Mutations in a minibinder against a poxvirus superoxide dismutase-like protein

The binder covers a face of β-strands rich in aromatic and aliphatic side chains, together with the nearby N-terminal helix, on a superoxide dismutase-like protein from Chordopoxvirinae. All structures and binding outcomes here are computed predictions, with no affinity measurements behind them.

Target sequence: MNRYYRYYEFNKVIRRAVCLLKGTNIQGVINFEQLENGINIIFGVILGLREGYHGIHIHELGDETDGASSCGSHFNPNNRHHGSPNDEERHIGDLGNIYANKHGISYVYMIDGQISLDNENSIIGRALIIKENEDDFGRGNAEKSHIDGNSGKGIAWGIIGISN

Starting binder sequence: SEEKDREKVLAKKGAFFDHLQQGREEEARKVLREFAEILATMKDEYAQKLQEAIQEFLASFDSPEKALSIMAKFKRAFR

Predicted structure:
Amino acid sequence: MNRYYRYYEFNKVIRRAVCLLKGTNIQGVINFEQLENGINIIFGVILGLREGYHGIHIHELGDETDGASSCGSHFNPNNRHHGSPNDEERHIGDLGNIYANKHGISYVYMIDGQISLDNENSIIGRALIIKENEDDFGRGNAEKSHIDGNSGKGIAWGIIGISN
Amino acid sequence: SEEKDREKVLAKKGAFFDHLQQGREEEARKVLREFAEILATMKDEYAQKLQEAIQEFLASFDSPEKALSIMAKFKRAFR
Repeated sequence: MNRYYRYYEFNKVIRRAVCLLKGTNIQGVINFEQLENGINIIFGVILGLREGYHGIHIHELGDETDGASSCGSHFNPNNRHHGSPNDEERHIGDLGNIYANKHGISYVYMIDGQISLDNENSIIGRALIIKENEDDFGRGNAEKSHIDGNSGKGIAWGIIGISN
Repeated sequence: SEEKDREKVLAKKGAFFDHLQQGREEEARKVLREFAEILATMKDEYAQKLQEAIQEFLASFDSPEKALSIMAKFKRAFR
């Protein structure tokens, strides 16, 4: 049985955030719930994606003045290399991949221990970005593999804001 | 018996979200149908509300228009 889901059942949610994602024919809502033990639950739905895997990353800047392009690099306050969410060596913003079905629907559910809503490395006010291609976790042969997992351009983005 | 019913509910919730997280949609649908069968044997108001949420979620898999907020609704029903 998945122990991490039971962990949510025994820890109070102490802070919430939300991100309204937008892109060309893409829309989504992603919620963040930080538990009292510091774990974040990330969940929501995204519509309009090509079937398959898509990289999902938090970028350092909530500057949407040029869409995803103005949001800067992956949020990386600890100066680490790109990785998977399960790697010790990862950007804080490295949330891995989501899957979209044949109808273009992605049901997002993730548990993450590195992001935060309430310390000096808070993700509040930063951007959540969905990528056109799968994140290879820094393990591919492409030059950009170690930078952004060779996941390509941002195709949907939004600002992570405090929610009720 | 209430403790055993709670453990069954938690087990199904966990399995469902595990499948979703891994992109195994058909397995997630199967777990939801099994979950609904268990809930149908229970008479309390929580089980009825949860069963209604499960049916709405199952319908959302083929209806993009309904899917956008369903995870938040579903998770609230599971609390």

The binder is a 79-residue helical protein that meets the target mainly through helices 1 and 4 and the stretch from helix 3 into the following loop. Each round mutates the current lead, initially the starting design, and is compared with it.

1. R6E is predicted to be damaging. Neither arginine nor glutamate at this helix 1 position holds a steady contact with the target. Elsewhere, binder S60 and D62 lose their hydrogen bonds to target Y107 and H103. The charge reversal may be unfavorable near target E9, but the contacts give no direct explanation. The starting design remains the current lead.

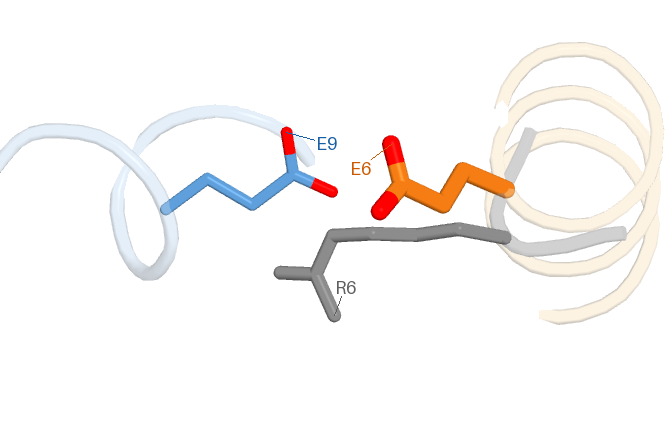
Binder R6E beside target E9, with the old side chain in gray, the new one in orange and target residues in blue, as in all close-ups. Each close-up shows one of several predicted models, with close polar atoms joined by dashes; the discussion ignores those that don't recur across predictions.

2. L10Q/F17I/Q21L/D62E brings a large predicted loss. In the current lead, binder L10 packs against target E9, binder F17 against target Y5 and Y109, and binder Q21 grazes target Y109 to I111, all from helix 1. In the loop, binder D62 hydrogen-bonds to target H103. The variant cannot be placed on the target with confidence, so its contacts are unknown. Removing an aromatic ring and a leucine from the interface is a plausible cause, although no mutation is tested alone.

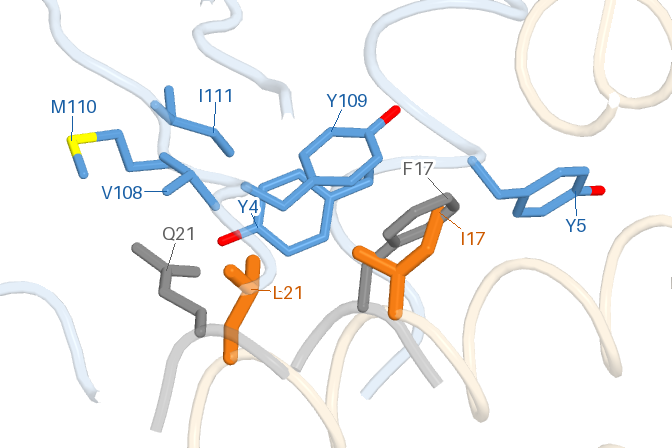
Binder Q21L and F17I with target Y4, Y5 and V108 to I111.

3. E7F is expected to help. The glutamate in binder helix 1 has no lasting partner, whereas the phenylalanine packs against target M1. A nonpolar ring probably suits the methionine better than a carboxylate does. The backbone hydrogen bond of binder F61 also moves from target Y107 to N101. E7F is carried forward.

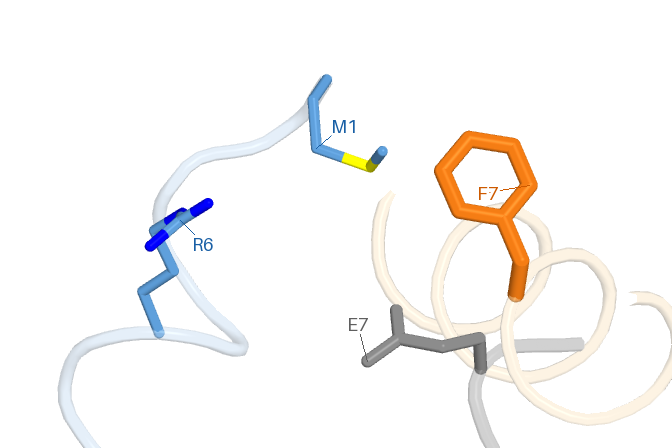
Binder E7F with target M1 and R6.

4. A11D/Q21N/L68F/K75V strongly outperforms the current lead in silico, and the pose shifts. In helix 4, binder L68 rests only on target L47, whereas F68 spreads over G28, V29, V45 and L47. Binder V75 packs on target F43 and Y109, replacing a lysine that hardly reaches the surface. In helix 1, binder D11 adds a salt bridge to target R6, while N21 gives up the glutamine's hydrogen bond to target Y4 and its packing on M110. Binder F7 now lies against target R6 and F10. Fuller nonpolar coverage of the strands may outweigh several lost hydrogen bonds, but the credit belongs to the set. All four mutations are kept.

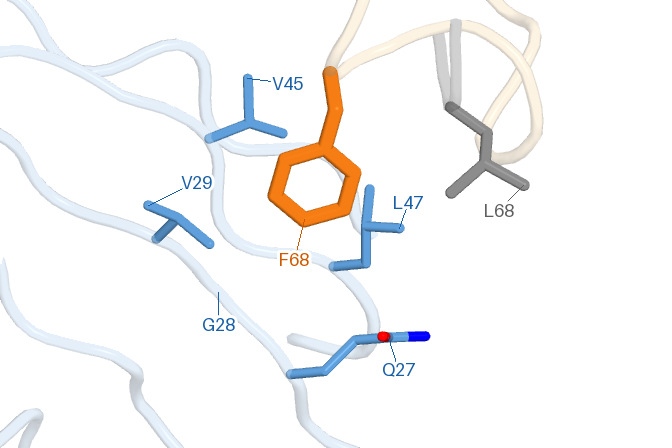
Binder L68F with target Q27, G28, V29, V45 and L47, the old binder laid onto the new pose.

5. With K4E/G14E/F61M/F78T, predicted affinity is higher. Binder G14 in helix 1 only brushes target Y5, while E14 has a side chain long enough to pack on both M1 and Y5. In the loop, binder M61 preserves the phenylalanine's packing and backbone hydrogen bond with target Y107. Binder positions 4 and 78 have no steady partner before or after. Elsewhere, binder I70 gains contact with target Y107, and binder E25 loses its hydrogen bond to target N101. The added packing may explain the result, though no single mutation can be credited. This variant becomes the current lead.

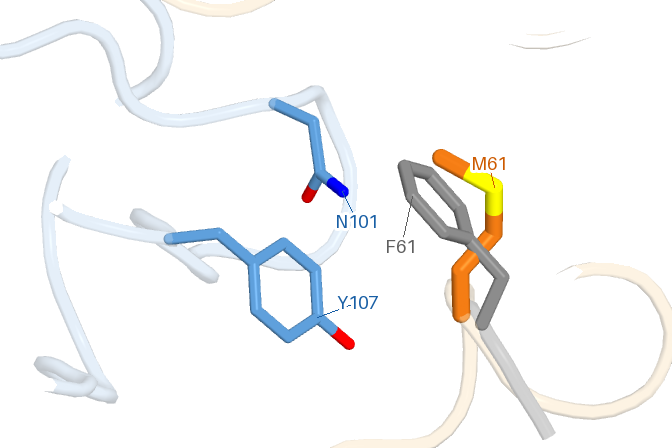
Binder F61M with target N101 and Y107.

6. R76F is predicted to be tolerated. Neither side chain engages the target from this helix 4 position, so the added ring apparently has nothing to cover. Binder F7 loses contact with target F10 at no evident cost. The mutation is not retained.

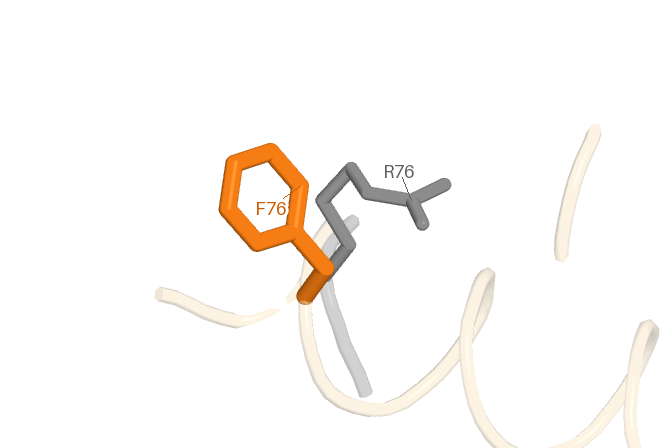
Binder R76F, with no target residue close enough to be drawn.

7. K13E/Q22K/F57I/F68L is expected to hurt badly. Binder K13 in helix 1 forms a salt bridge with target E9 and both hydrogen-bonds to and packs on Y109; glutamate scarcely reaches that tyrosine and carries the same charge as E9. In helix 3, F57I removes packing on target Y107, and in helix 4, F68L shrinks a broad contact to target V45 alone. Binder K22 gains packing on target Y99, but the pose shifts and the backbone hydrogen bond from binder M61 to target Y107 disappears. Any of these losses could contribute, and the set is discarded.

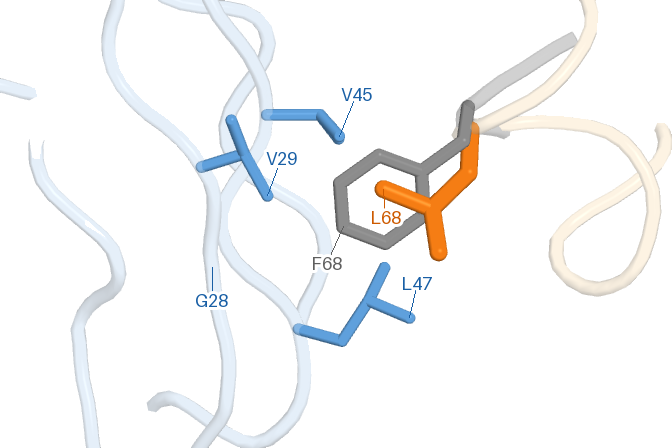
Binder F68L with target G28, V29, V45 and L47.

8. S1G leaves predicted affinity essentially unchanged. The binder's first residue makes no steady contact with the target in either form, which presumably makes its side chain unimportant. Serine stays.

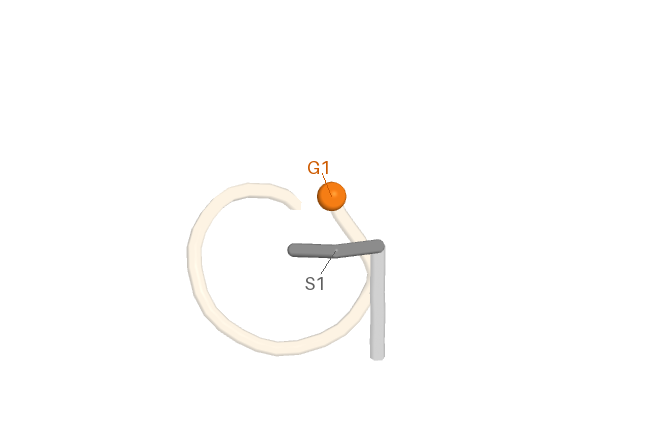
Binder S1G, with no target residue near enough to appear.

9. M71S causes a large predicted loss on its own. Binder M71 extends from helix 4 to pack on target V45 and Y107, whereas serine reaches only Y107. Binder L20 and I70 also lose their packing on that tyrosine, and new contacts from binder A67 and F68 do not compensate. The methionine appears to fill a nonpolar space and support the cluster around target Y107, which a short polar side chain cannot do. M71 is retained.

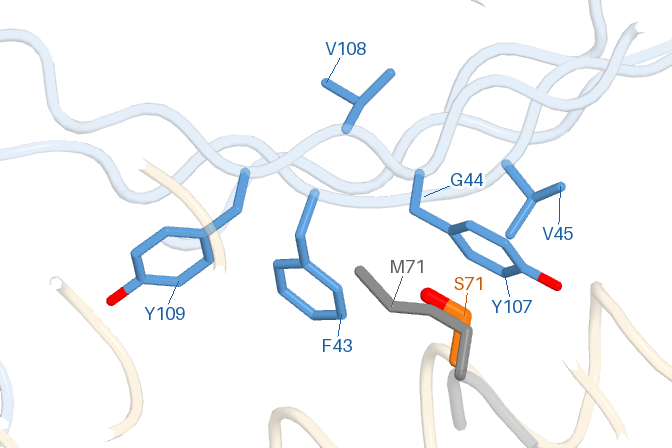
Binder M71S with target F43 to V45 and Y107 to Y109.

10. F17L/F57L/M61Q/M71D underperforms severely in silico. In the current lead, binder F17 packs on target Y109, and binder F57, M61 and M71 all pack on target Y107. The variant yields no reliable pose from which to read new contacts. It removes aromatic rings and replaces both methionines with polar residues. Given round 9, a short, charged aspartate at binder position 71 is a likely contributor, though the others may add to the damage.

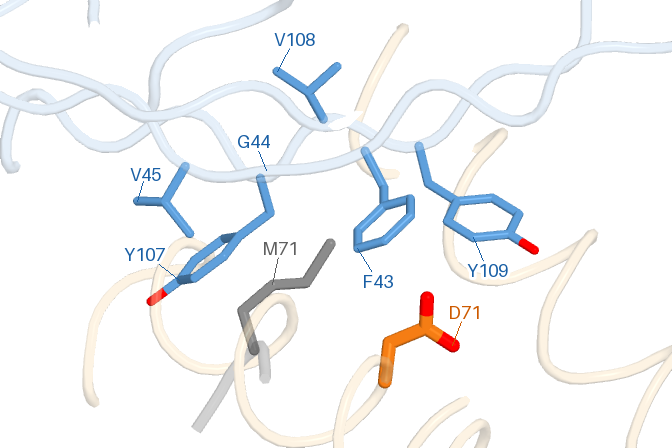
Binder M71D with target F43 to V45 and Y107 to Y109, the variant laid onto the earlier design's pose.

11. Predicted affinity is much lower for E14D/P64S/A67F/F68Y. Binder D14 trades the glutamate's packing on target M1 and Y5 for a salt bridge to target R6. In helix 4, binder S64 loses the proline's contact with target L47 and I105. Binder F67 packs on target V45 and L47 instead of I105 and Y107, and binder Y68 no longer reaches L47. The backbone hydrogen bond from binder M61 to target Y107 is also lost. A bulky residue at binder position 67 may disturb the seating of helix 4, but the effects cannot be separated. The current lead stands.

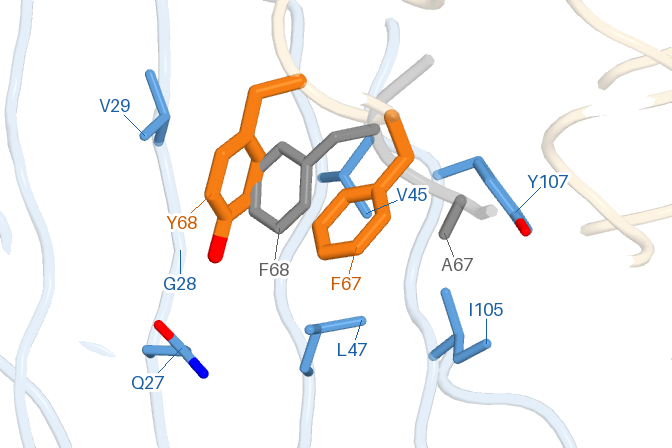
Binder F68Y and A67F with target Q27 to V29, V45, L47, I105 and Y107.

12. R6L/L10P/E14K/F68L gives a predicted loss. In helix 1 of the current lead, binder R6 packs on target F10, binder L10 on target R6 and E9, and binder E14 on target M1 and Y5. None of their replacements keeps a steady contact, and the salt bridge from binder K13 to target E9 breaks. Proline lacks a backbone amide hydrogen and may distort the helix. Binder L68 still covers target G28, V45 and L47, missing only V29, so the loss may arise mostly in helix 1. None of these mutations is kept.

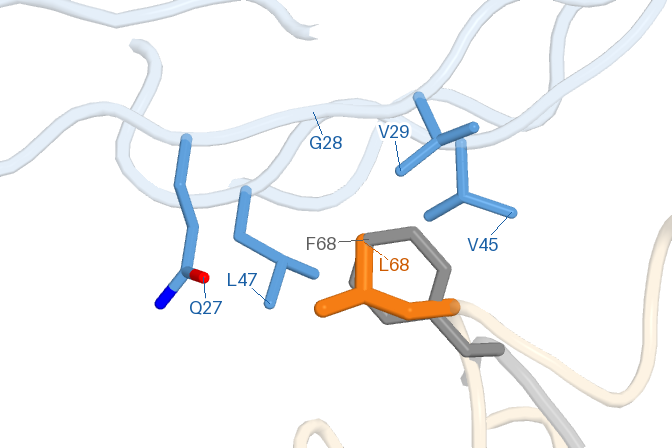
Binder F68L with target Q27 to V29, V45 and L47.

13. Q22D is neutral in silico. Binder Q22 lies at the fringe of the interface, just brushing target Y53, and D22 forms a backbone hydrogen bond with that residue. A bond in so exposed a place may offer little over bonding to water. The current lead keeps glutamine.

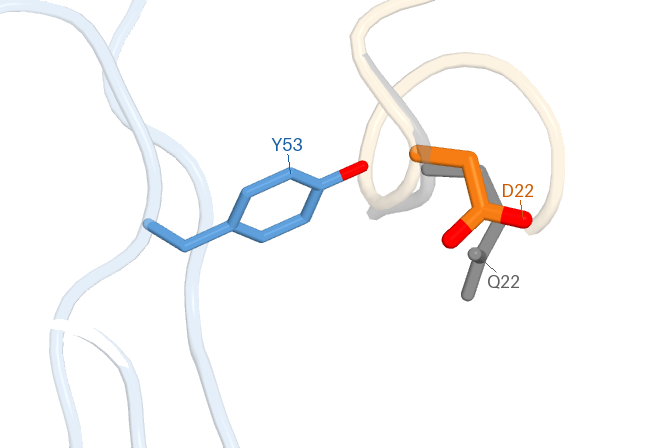
Binder Q22D with target Y53.

14. L20V is predicted to be tolerated. Binder L20 in helix 1 packs on target Y107, while the shorter valine only grazes Y99 and Y107. The other binder residues surrounding that tyrosine probably make this contact dispensable. With no gain, leucine stays.

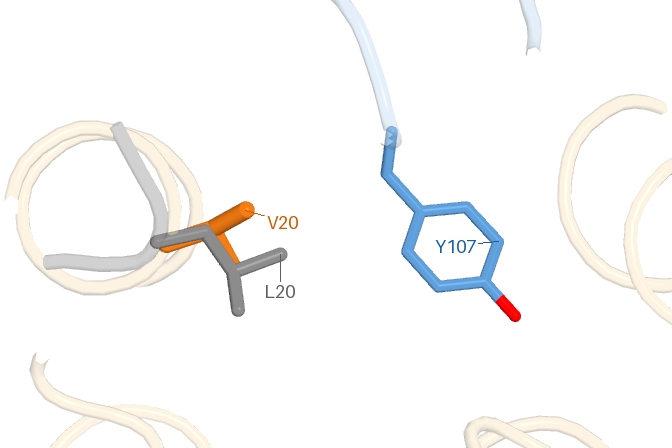
Binder L20V with target Y107.

15. Neither a gain nor a loss is predicted for S60D. At the end of binder helix 3, both side chains make only slight contact with target Y107, so the added charge probably stays in solvent. Binder F7 and L10 lose packing on target F10 and E9, respectively, without apparent penalty. The mutation is not adopted.

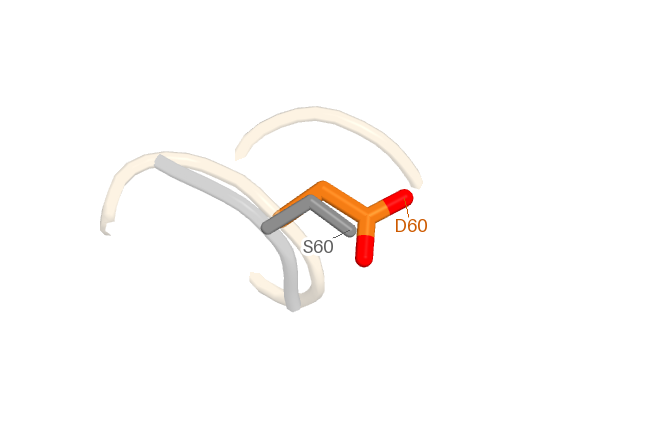
Binder S60D, with no target residue within drawing distance.

16. D11A makes little difference to predicted affinity. Returning this helix 1 position to alanine removes the salt bridge to target R6 and leaves only a glancing contact. The salt bridge therefore seems to add little, and the predicted gain in round 4 more likely comes from the other mutations. D11 remains in the current lead.

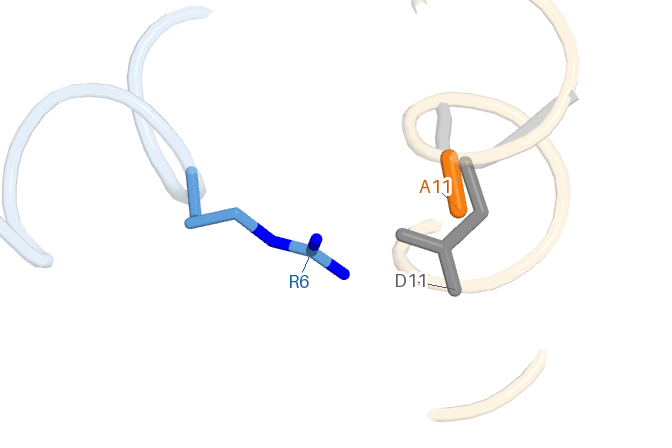
Binder D11A with target R6.

17. F17Y/D62G/P64A/R79K is predicted to be highly damaging. Binder Y17 keeps the phenylalanine's packing on target Y109, though binder K13 loses its own. Binder G62 and A64 largely withdraw from target H103, L47 and I105, where the aspartate and proline pack. At the C-terminus, binder K79 packs on target Y8 but loses the arginine's salt bridge to E33 and sits near the like charge of target R16. Thinner packing and charge repulsion are both plausible causes, and the set is not kept.

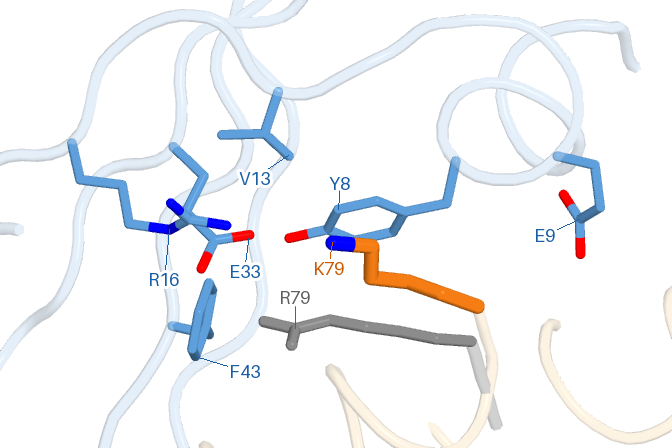
Binder R79K with target Y8, E9, V13, R16, E33 and F43.

The best design overall is the product of round 5, carrying K4E/E7F/A11D/G14E/Q21N/F61M/L68F/K75V/F78T. Its interface is modelled with confidence, and it far outperforms the starting design in silico.

Final binder sequence: SEEEDRFKVLDKKEAFFDHLNQGREEEARKVLREFAEILATMKDEYAQKLQEAIQEFLASMDSPEKAFSIMAKFVRATR

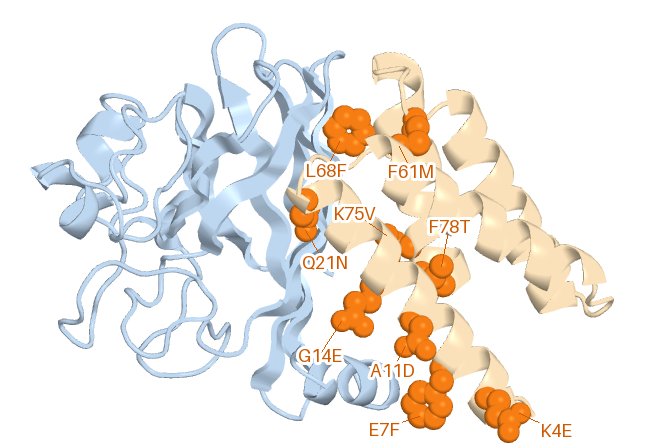
The final complex, with the target in pale blue, the binder in pale orange and side chains that differ from the start as orange spheres.

Against this target, the predictions favor close nonpolar packing across the strands, centered on target Y107, V45 and L47. The clearest preference is for a long hydrophobic side chain at binder position 71, where methionine spans target V45 and Y107. Evidence from combined mutations favors phenylalanine at binder position 68 over target G28, V29, V45 and L47, with proline at 64 and a small residue at 67 against target I105, and valine at 75 against target F43. Binder F57 and M61 flank target Y107, and binder F17 covers target Y109.

Along the target's N-terminal helix, the predictions favor phenylalanine over glutamate at binder position 7 and, less certainly, leucine at 10 and glutamate at 14. Binder K13 and R79 complement target E9 and E33, though neither is tested alone. Single substitutions at binder positions 1, 11, 20, 22, 60 and 76 change little, so an extra peripheral polar contact should not be assumed to help. The predictions argue most directly against a small polar residue at binder position 71 and glutamate at 6, and more tentatively against proline within helix 1, bulk at 67 and shrinking the side chains that cover the strands.